# Mutating an antibody Fv against a Tfx family DNA-binding protein

Our target was a Tfx family DNA-binding protein, possibly one domain of it: MNLFLTPKQLEILKLRHDGKTQREIAMLLGTTRENVSIVEKRARENVRKAKKTLDAYERIMAVEINLRGINDVVKIPKAVFKEADAISIKVAHSATDILELIESHIEEHGRAPEKAFVLKSGAIIFE

Our starting heavy chain (HC) and light chain (LC), each numbered sequentially: VH: EVQLQQSGPELVKPGASVKVSCKASGYTFTTGRMYWVKQNHGESLEWIAYIKPRSGETFYNQKFQGKATVTLDKSSSTAFMHLNSLTSEDSAVYYCARKLLALAFWGQGTLVTVSA VL: QAVVTQESALTTSPGETVTLTCRSSTGSVRALIYANWVQEKPDHLFSGLIGVAGSRVPGVPARFSGSLTGDKAVLTITGAQTEDEAIYFCALQYNTHLVFGGGTKLTVL

Co-folded model of the target and the binder:
């Protein structure tokens, strides 16, 4: 399988998902906790980059929602659901998932999102 | 109604370890971020670490790197913080707090007393 | 390391509008949009009031609002009430690091 993640990166992410600490993973794999930390960091960056690439590609076909009129970011999920319903697209995210995406967007860009793109898959991309 | 219930107070000797628990209820545990905060002498607050329950990803204040280890158990909706090699400087009240945009919900605090 | 600065104490009266401020030693505007406001009431009762981009926690009275003004994050209490007497912390985020201010003790007479 030809992925951006190596088999080792996948294995570490799965073990972390299962609740293992980096120290436990290091013991299981016969390596140092420091090496597990480095590999995990690289794996998560690769996942983030791949998601952004796919989002950019899929945005070409997305329906755009203007968010500039929404002063309170906690109200954005309701606006997204309303617009997605109007075009008969089931959003693939819960309201809390959308808020997590908004928090990540603010963390990355230093401002609240001004646009949302609703993909046919139901995924949401903020800009 | 969101609740974060922390384990009870700990009185330990220098060099010991403690594990503080934080049981979450009233929301989907895998959402948001779980923060750990130290309150020194009932006054100042200091961020220790946070964990993203969905991915297991952790982020530490460099000051607490090696001192604190945060983990979770999704099946019990419980977050944990392990403090090792305790000294009198580690005596404090420790809080868990859930963040989704805001640090809205806090545990009741766990008093850790390190007594020679 | 960044230092987050708040007024140490403020006094107000019921019905008055009071503003609490939060400054970053780095001057980072980015950290200010991420400002969190937390209330500590007696017996170590912590609860969040305002989150990122001024988002108000559900159930928090509308008299609490968060904003940015120049180089400060601001918590405004419009029409303070006696139950608002508490210690108010702001927390700013620098990448993944969260830094708390020293807290403002608000007295309502």
């Amino acid at each position: 399988m030809n992925l951006f993640l190596t088999p080792k990166q996948l294995e570490i992410l799965k073990l972390r998902h299962d609740g293992k600490t980096q120290r436990e993973i290091a013991m299981l794999l016969g390596t140092t906790r420091e090496n597990v930390s480095i590999v995990e960091k690289r794996a998560r960056e690769n996942v983030r980059k791949a998601k952004k690439t796919l989002d950019a590609y899929e945005r070409i076909m997305a329906v755009e929602i203007n968010l500039r009129g929404i002063n309170d970011v906690v109200k954005i999920p309701k606006a997204v659901f309303k617009e997605a319903d109007a075009i008969s697209i089931k959003v693939a995210h819960s309201a809390t998932d959308i808020l997590e995406l908004i928090e990540s967007h603010i963390e990355e860009h230093g401002r609240a999102p001004e646009k949302a793109f609703v993909l046919k898959s139901g995924a949401i991309i903020f800009e | 109604e969101v609740q974060l219930q922390q384990s009870g107070p700990e009185l330990v000797k220098p060099g010991a370890s403690v594990k503080v628990s934080c049981k979450a209820s009233g929301y989907t545990f895998t959402t948001g971020r779980m923060y750990w905060v130290k309150q020194n002498h009932g006054e100042s607050l200091e961020w220790i670490a946070y964990i993203k329950p969905r991915s297991g990803e952790t982020f530490y204040n460099q000051k607490f790197q090696g001192k604190a280890t945060v983990t979770l158990d999704k099946s019990s909706s419980t977050a944990f913080m392990h403090l090792n090699s305790l000294t009198s400087e580690d005596s404090a009240v420790y809080y868990c707090a859930r963040k989704l945009l805001a640090l809205a919900f806090w545990g009741q605090g766990t008093l850790v007393t390190v007594s020679a | 390391q960044a230092v987050v600065t708040q007024e140490s104490a403020l006094t107000t009266s019921p019905g008055e509008t009071v503003t609490l401020t939060c400054r970053s030693s780095t001057g980072s505007v980015r950290a200010l949009i991420y400002a969190n406001w937390v209330q500590e009431k007696p017996d170590h009762l912590f609860s969040g009031l305002i989150g990122v981009a001024g988002s108000r926690v559900p159930g928090v009275p509308a008299r609490f609002s968060g904003s940015l003004t120049g180089d400060k994050a601001v918590l405004t209490i419009t029409g303070a009430q006696t139950e608002d007497e508490a210690i108010y912390f702001c927390a700013l985020q620098y990448n993944t690091h969260l830094v708390f201010g020293g807290g403002t003790k608000l007295t309502v007479l």

Every structure and effect you will hear about was computed, and none was confirmed by experiment.

## Round 1: HC S55D

We began in CDR-H2, where HC S55 hydrogen-bonded to target R44 through the backbone. With aspartate there, predicted affinity was essentially unchanged. D55 kept no consistent contact, and HC K74 lost target H17, while HC R33 picked up target E103 and S104. Perhaps gains and losses cancelled. The starting sequence remained our working design.

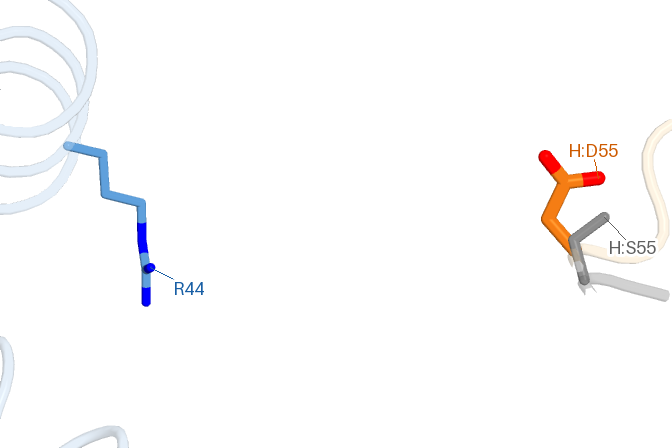
HC S55D near target R44, with the old side chain gray, the new one orange and target residues blue. Dashes in these pictures mark polar contacts in a single prediction; the text counts only contacts that most of the models share.

## Round 2: HC L101H

In CDR-H3, HC L101 lay against target L99 and E103 and made a backbone hydrogen bond to E103. Histidine sent computed binding sharply down. The complex could not be placed reliably, so we can only suspect that a rigid, polar ring suited this partly greasy spot poorly. We kept leucine.

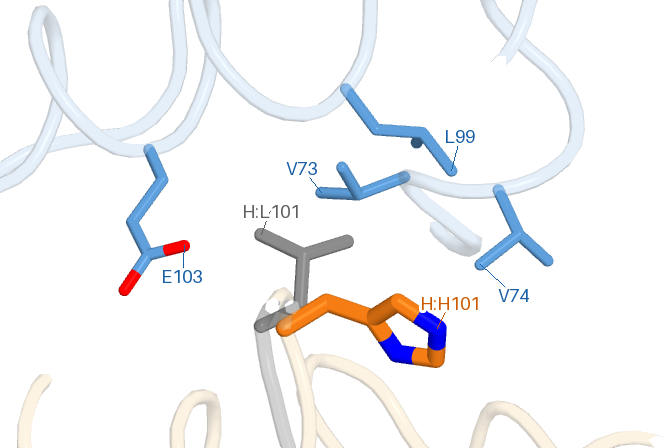
HC L101H with target V73, V74, L99 and E103.

## Round 3: LC Y34N

Over in CDR-L1, LC Y34 rested on target I106 and E107. With asparagine, the modelled interaction got stronger, and this became the working design. Yet N34 only brushed those residues, and HC S55, G56 and E57 lost contacts with target R44 and R16. The contacts don't explain the gain.

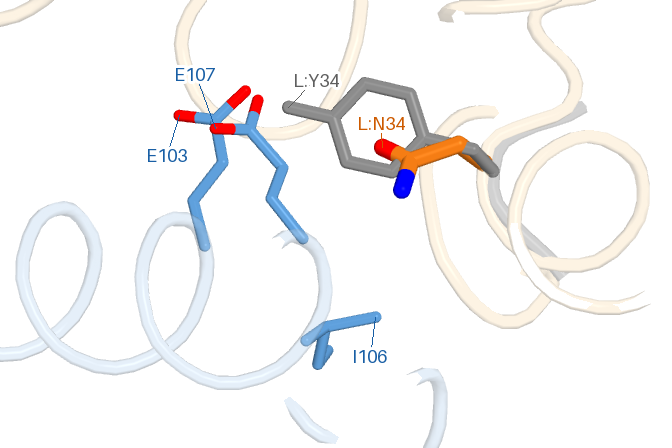
LC Y34N with target E103, I106 and E107.

## Round 4: HC G32D and HC L100D

HC G32, in CDR-H1, made a backbone hydrogen bond to target E100, while HC L100, in CDR-H3, leaned on target T96, L99 and E100. Making both aspartate had a strongly negative predicted effect, and we dropped the pair. No trustworthy arrangement emerged. Acids beside E100 would plausibly be repelled, though we cannot apportion the blame.

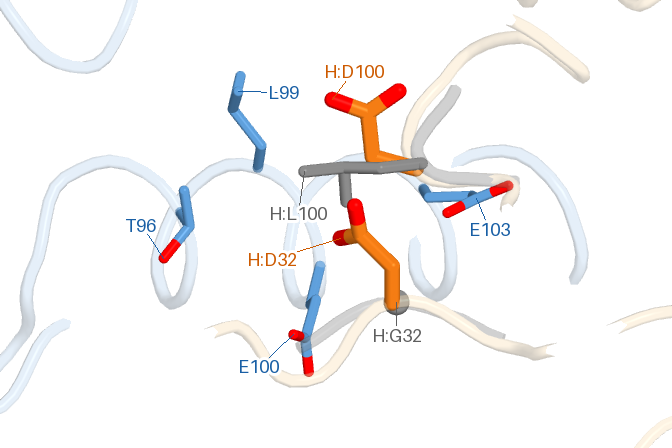
HC L100D and G32D, laid onto the earlier design's pose, with target T96, L99, E100 and E103.

## Round 5: HC R33N

HC R33, in CDR-H1, formed a salt bridge with target E107. Predicted affinity decreased steeply with asparagine. N33 found no lasting partner, and LC I33 came away from target I106 and R111. A short, neutral amide probably could not replace arginine's reach and charge, so arginine stayed.

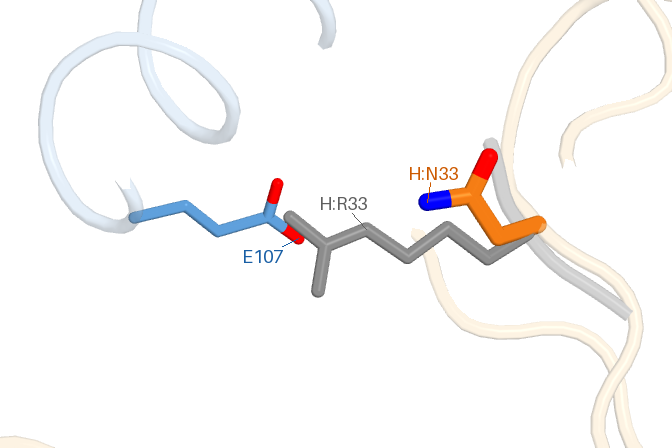
HC R33N and target E107, with the old binder laid onto the new pose.

## Round 6: LC V29E

LC V29 sat in CDR-L1 without any regular target contact. When it became glutamate, computed binding went up, and we carried the mutation forward. E29 did not engage the target either, but LC N34 settled against target E107 and LC A53 against target V73. The benefit may have been indirect, through the positioning of the loops.

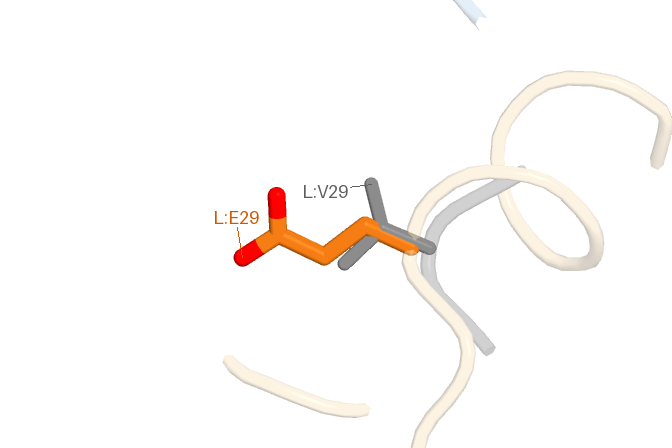
LC V29E, with no target residue close enough to draw.

## Round 7: HC L100Q and LC I33L

Here HC L100 was touching target L99 and E100, and LC I33, in CDR-L1, was nestled against target I106, G110 and R111. With glutamine and leucine respectively, the modelled interaction got much weaker. Q100 met target T96 and L99, while L33 only grazed G110. HC R33 gained salt bridges to target E100 and E103, but HC G32 and R54 lost their links to E100. Poorer packing at either site might have been responsible, and we kept neither mutation.

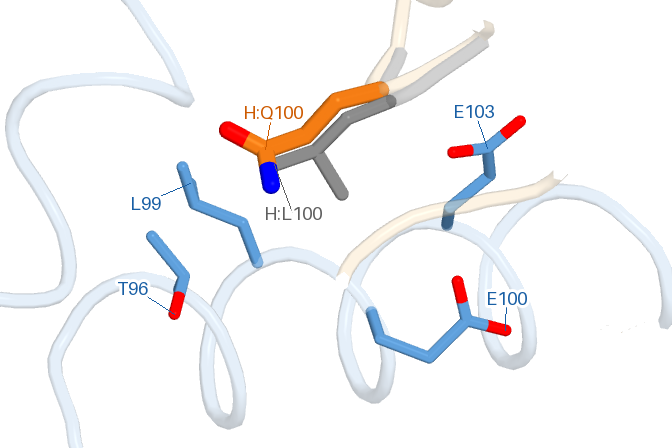
HC L100Q with target T96, L99, E100 and E103.

## Round 8: LC I33V

Next, LC I33 alone was trimmed to valine at its site against target I106, G110 and R111. The predicted effect was about neutral. V33 held only G110, which suggests that the other contacts were dispensable. The working design retained isoleucine.

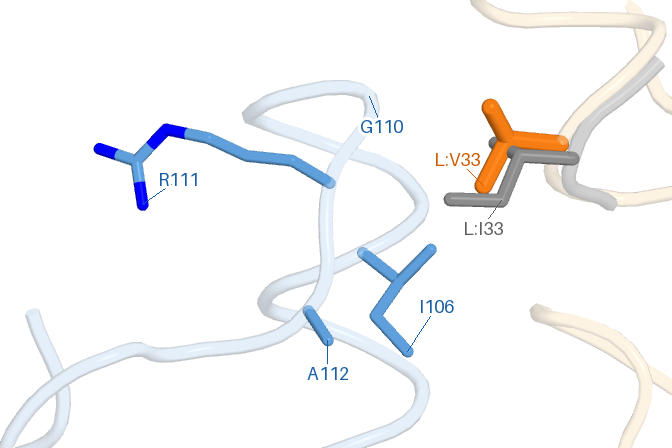
LC I33V with target I106, G110, R111 and A112.

## Round 9: HC L101Y and LC S55R

HC L101 was packed against target E103 and bonded to it through the backbone, while LC S55, in CDR-L2, skimmed target D72, V73 and V74. With tyrosine and arginine respectively, predicted affinity decreased greatly, and both were discarded. The binding geometry was too uncertain to read. As with histidine, a ring at HC 101 may have fitted badly, but the arginine could also have contributed.

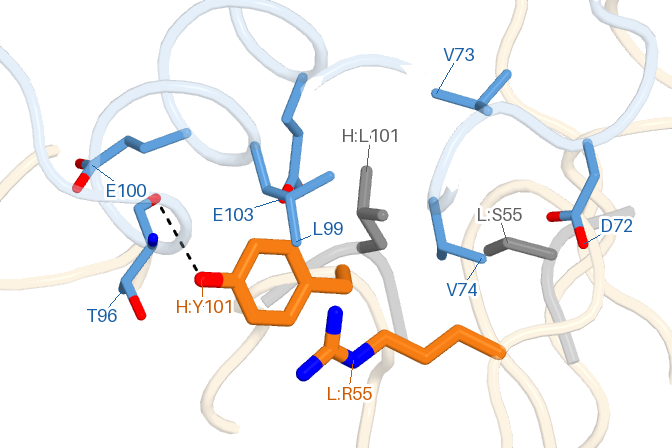
HC L101Y and LC S55R with target D72, V73, V74, T96, L99, E100 and E103.

## Round 10: HC T30H and HC R54Y

HC T30, in CDR-H1, just reached target E100, and HC R54, in CDR-H2, formed salt bridges with target D97 and E100. Computed binding went down with this pair, so we left it behind. H30 had no persistent contact, and Y54 merely brushed target H17. Losing the charge pairing is the likeliest explanation, although neither mutation was tested alone.

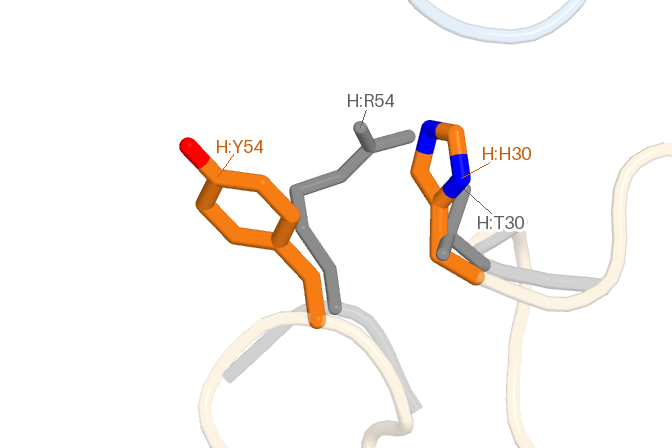
HC R54Y and T30H, with the old binder laid onto the new pose and no target residue close enough to draw.

## Round 11: LC I33P

Now proline replaced LC I33, the neighbour of target I106, G110 and R111. The modelled interaction stayed about as strong. Like valine, P33 kept only G110. Meanwhile LC N34 gained target I106 and a hydrogen bond to E107's backbone, and HC K99 bridged to E107, possibly compensating. We stayed with isoleucine.

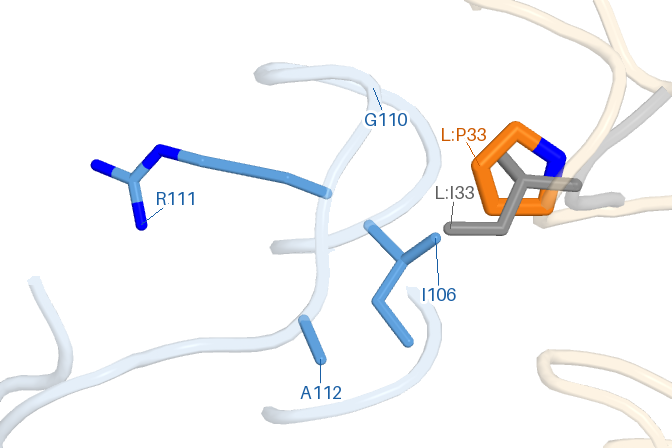
LC I33P with target I106, G110, R111 and A112.

## Round 12: HC K99R

HC K99, in CDR-H3, made a salt bridge with target E103. Arginine left predicted affinity roughly level. R99 formed the same bridge, so the charge probably mattered more than which residue supplied it. Lysine remained.

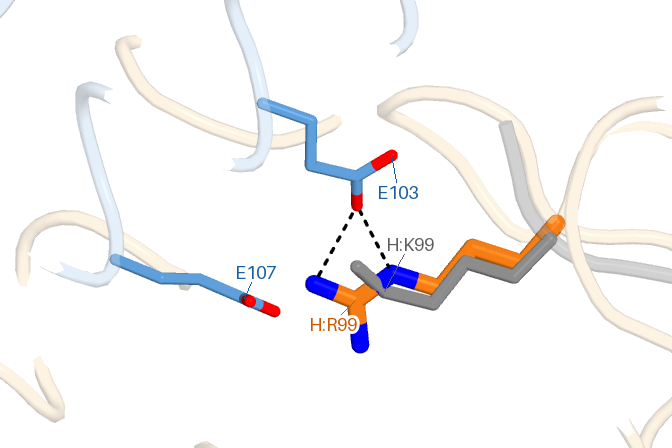
HC K99R with target E103 and E107.

## Round 13: HC L100N

This round changed only HC L100, which lay against target L99 and E100, to asparagine. The predicted effect was negative, and leucine stayed. N100 made just glancing contact with target T96, L99, E100 and E103, and HC R54 lost its bridge to E100. Recall the aspartate and glutamine variants: all are consistent with a need for hydrophobic packing here, but only this one isolated the position.

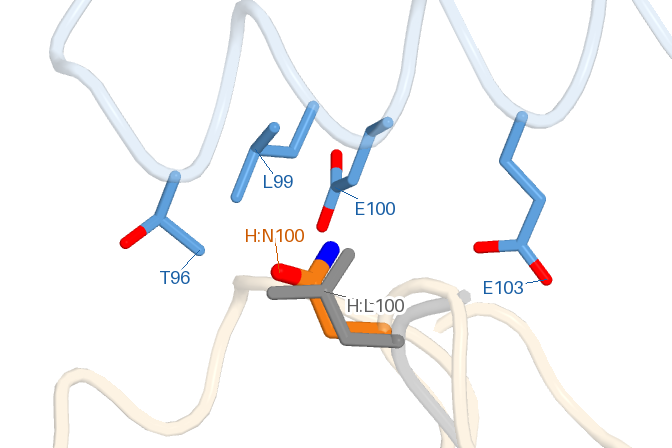
HC L100N with target T96, L99, E100 and E103.

## Round 14: HC G32N and HC R33Q

HC G32 supplied the backbone hydrogen bond to target E100, and HC R33 the salt bridge to target E107. With amides at both positions, computed binding fell a long way, and we rejected them. There was no dependable model of the complex. Removing arginine's charge may have sufficed, as round 5 suggested, so glycine's own importance remained unclear.

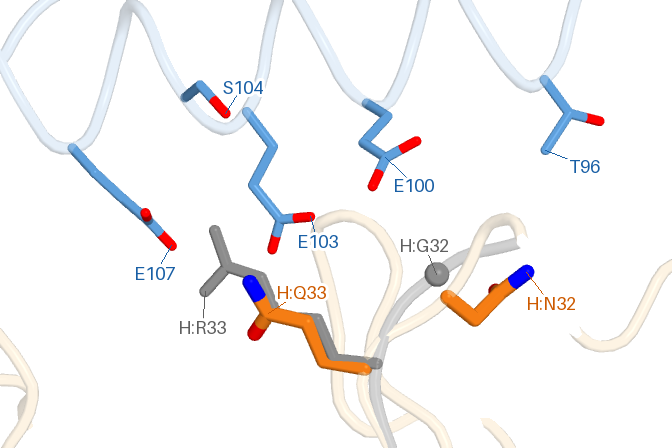
HC R33Q and G32N with target T96, E100, E103, S104 and E107.

## Round 15: HC L101M and LC Q93R

HC L101 held target E103 through packing and a backbone hydrogen bond, while LC Q93, in CDR-L3, made only faint contact with target E107. With methionine and arginine respectively, predicted affinity increased, and both joined the working design. M101 kept the hydrogen bond and spread across target V73, L99, I102 and E103. R93 lay against E107 and formed a salt bridge, and HC K99 bridged to E107 too. Flexible methionine may have fitted where rings did not, and arginine complemented the acid, but we cannot divide the credit.

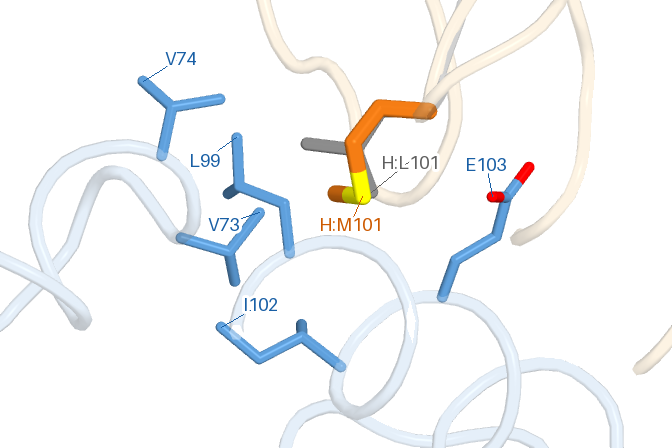
HC L101M with target V73, V74, L99, I102 and E103.

## Round 16: LC V52L and LC R93S

LC V52, in CDR-L2, rested on target I106, and LC R93 was paired with target E107. Substituting leucine and serine made the modelled interaction far weaker, so neither was kept. L52 still touched I106, but S93 had no stable contact. HC K99 also lost E107, and HC M101 lost target L99. That points toward the missing arginine, without clearing the leucine.

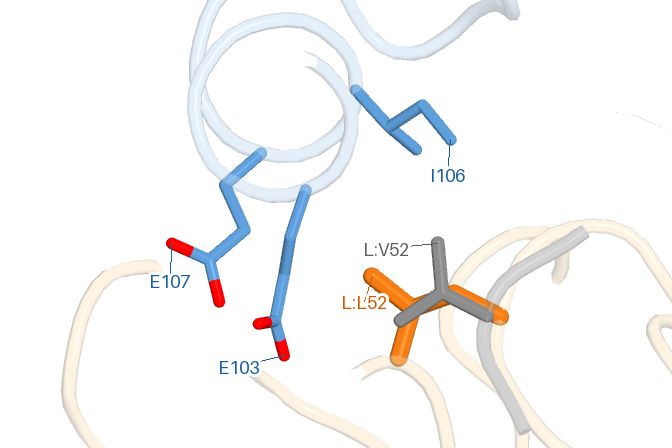
LC V52L with target E103, I106 and E107.

## What the predictions favor

The best design came from round 15 and carried HC L101M with LC V29E, Y34N and Q93R: VH: EVQLQQSGPELVKPGASVKVSCKASGYTFTTGRMYWVKQNHGESLEWIAYIKPRSGETFYNQKFQGKATVTLDKSSSTAFMHLNSLTSEDSAVYYCARKLMALAFWGQGTLVTVSA VL: QAVVTQESALTTSPGETVTLTCRSSTGSERALINANWVQEKPDHLFSGLIGVAGSRVPGVPARFSGSLTGDKAVLTITGAQTEDEAIYFCALRYNTHLVFGGGTKLTVL

Its computed binding was far above the starting design's, with moderate confidence in the modelled interface.

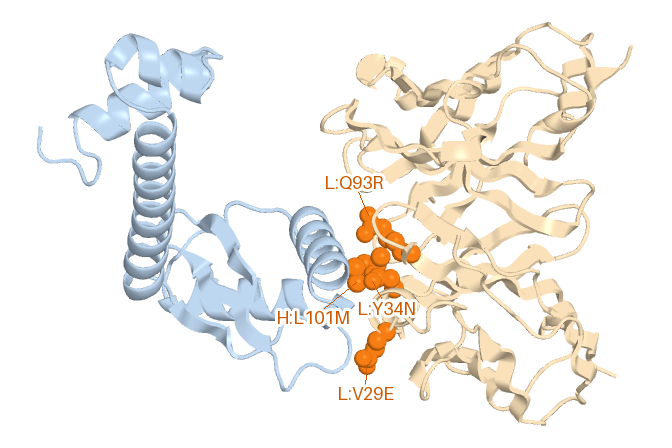
The whole final complex, with the target pale blue, the binder pale orange and side chains that differ from the start as orange spheres.

So what should you offer this target? The predictions favored positive charge along its acidic helix: HC R54 at target D97, lysine or arginine at HC 99 against E103, and HC R33 and LC R93 at E107. They also favored nonpolar, ring-free side chains in CDR-H3, with HC L100 on target L99 and E100, and HC M101 reaching target V73, L99 and I102.

Around that core, HC G32 hydrogen-bonded to target E100, and LC V52 covered target I106. LC 33, beside target G110, tolerated valine or proline. Asparagine at LC 34 and glutamate at LC 29 helped in the models, for less obvious reasons.

Remembering that several mutations were tested only in pairs, the predictions argued against acids near target E100, polar residues at HC 100, rings at HC 101, and removing the arginines that met the target's acids.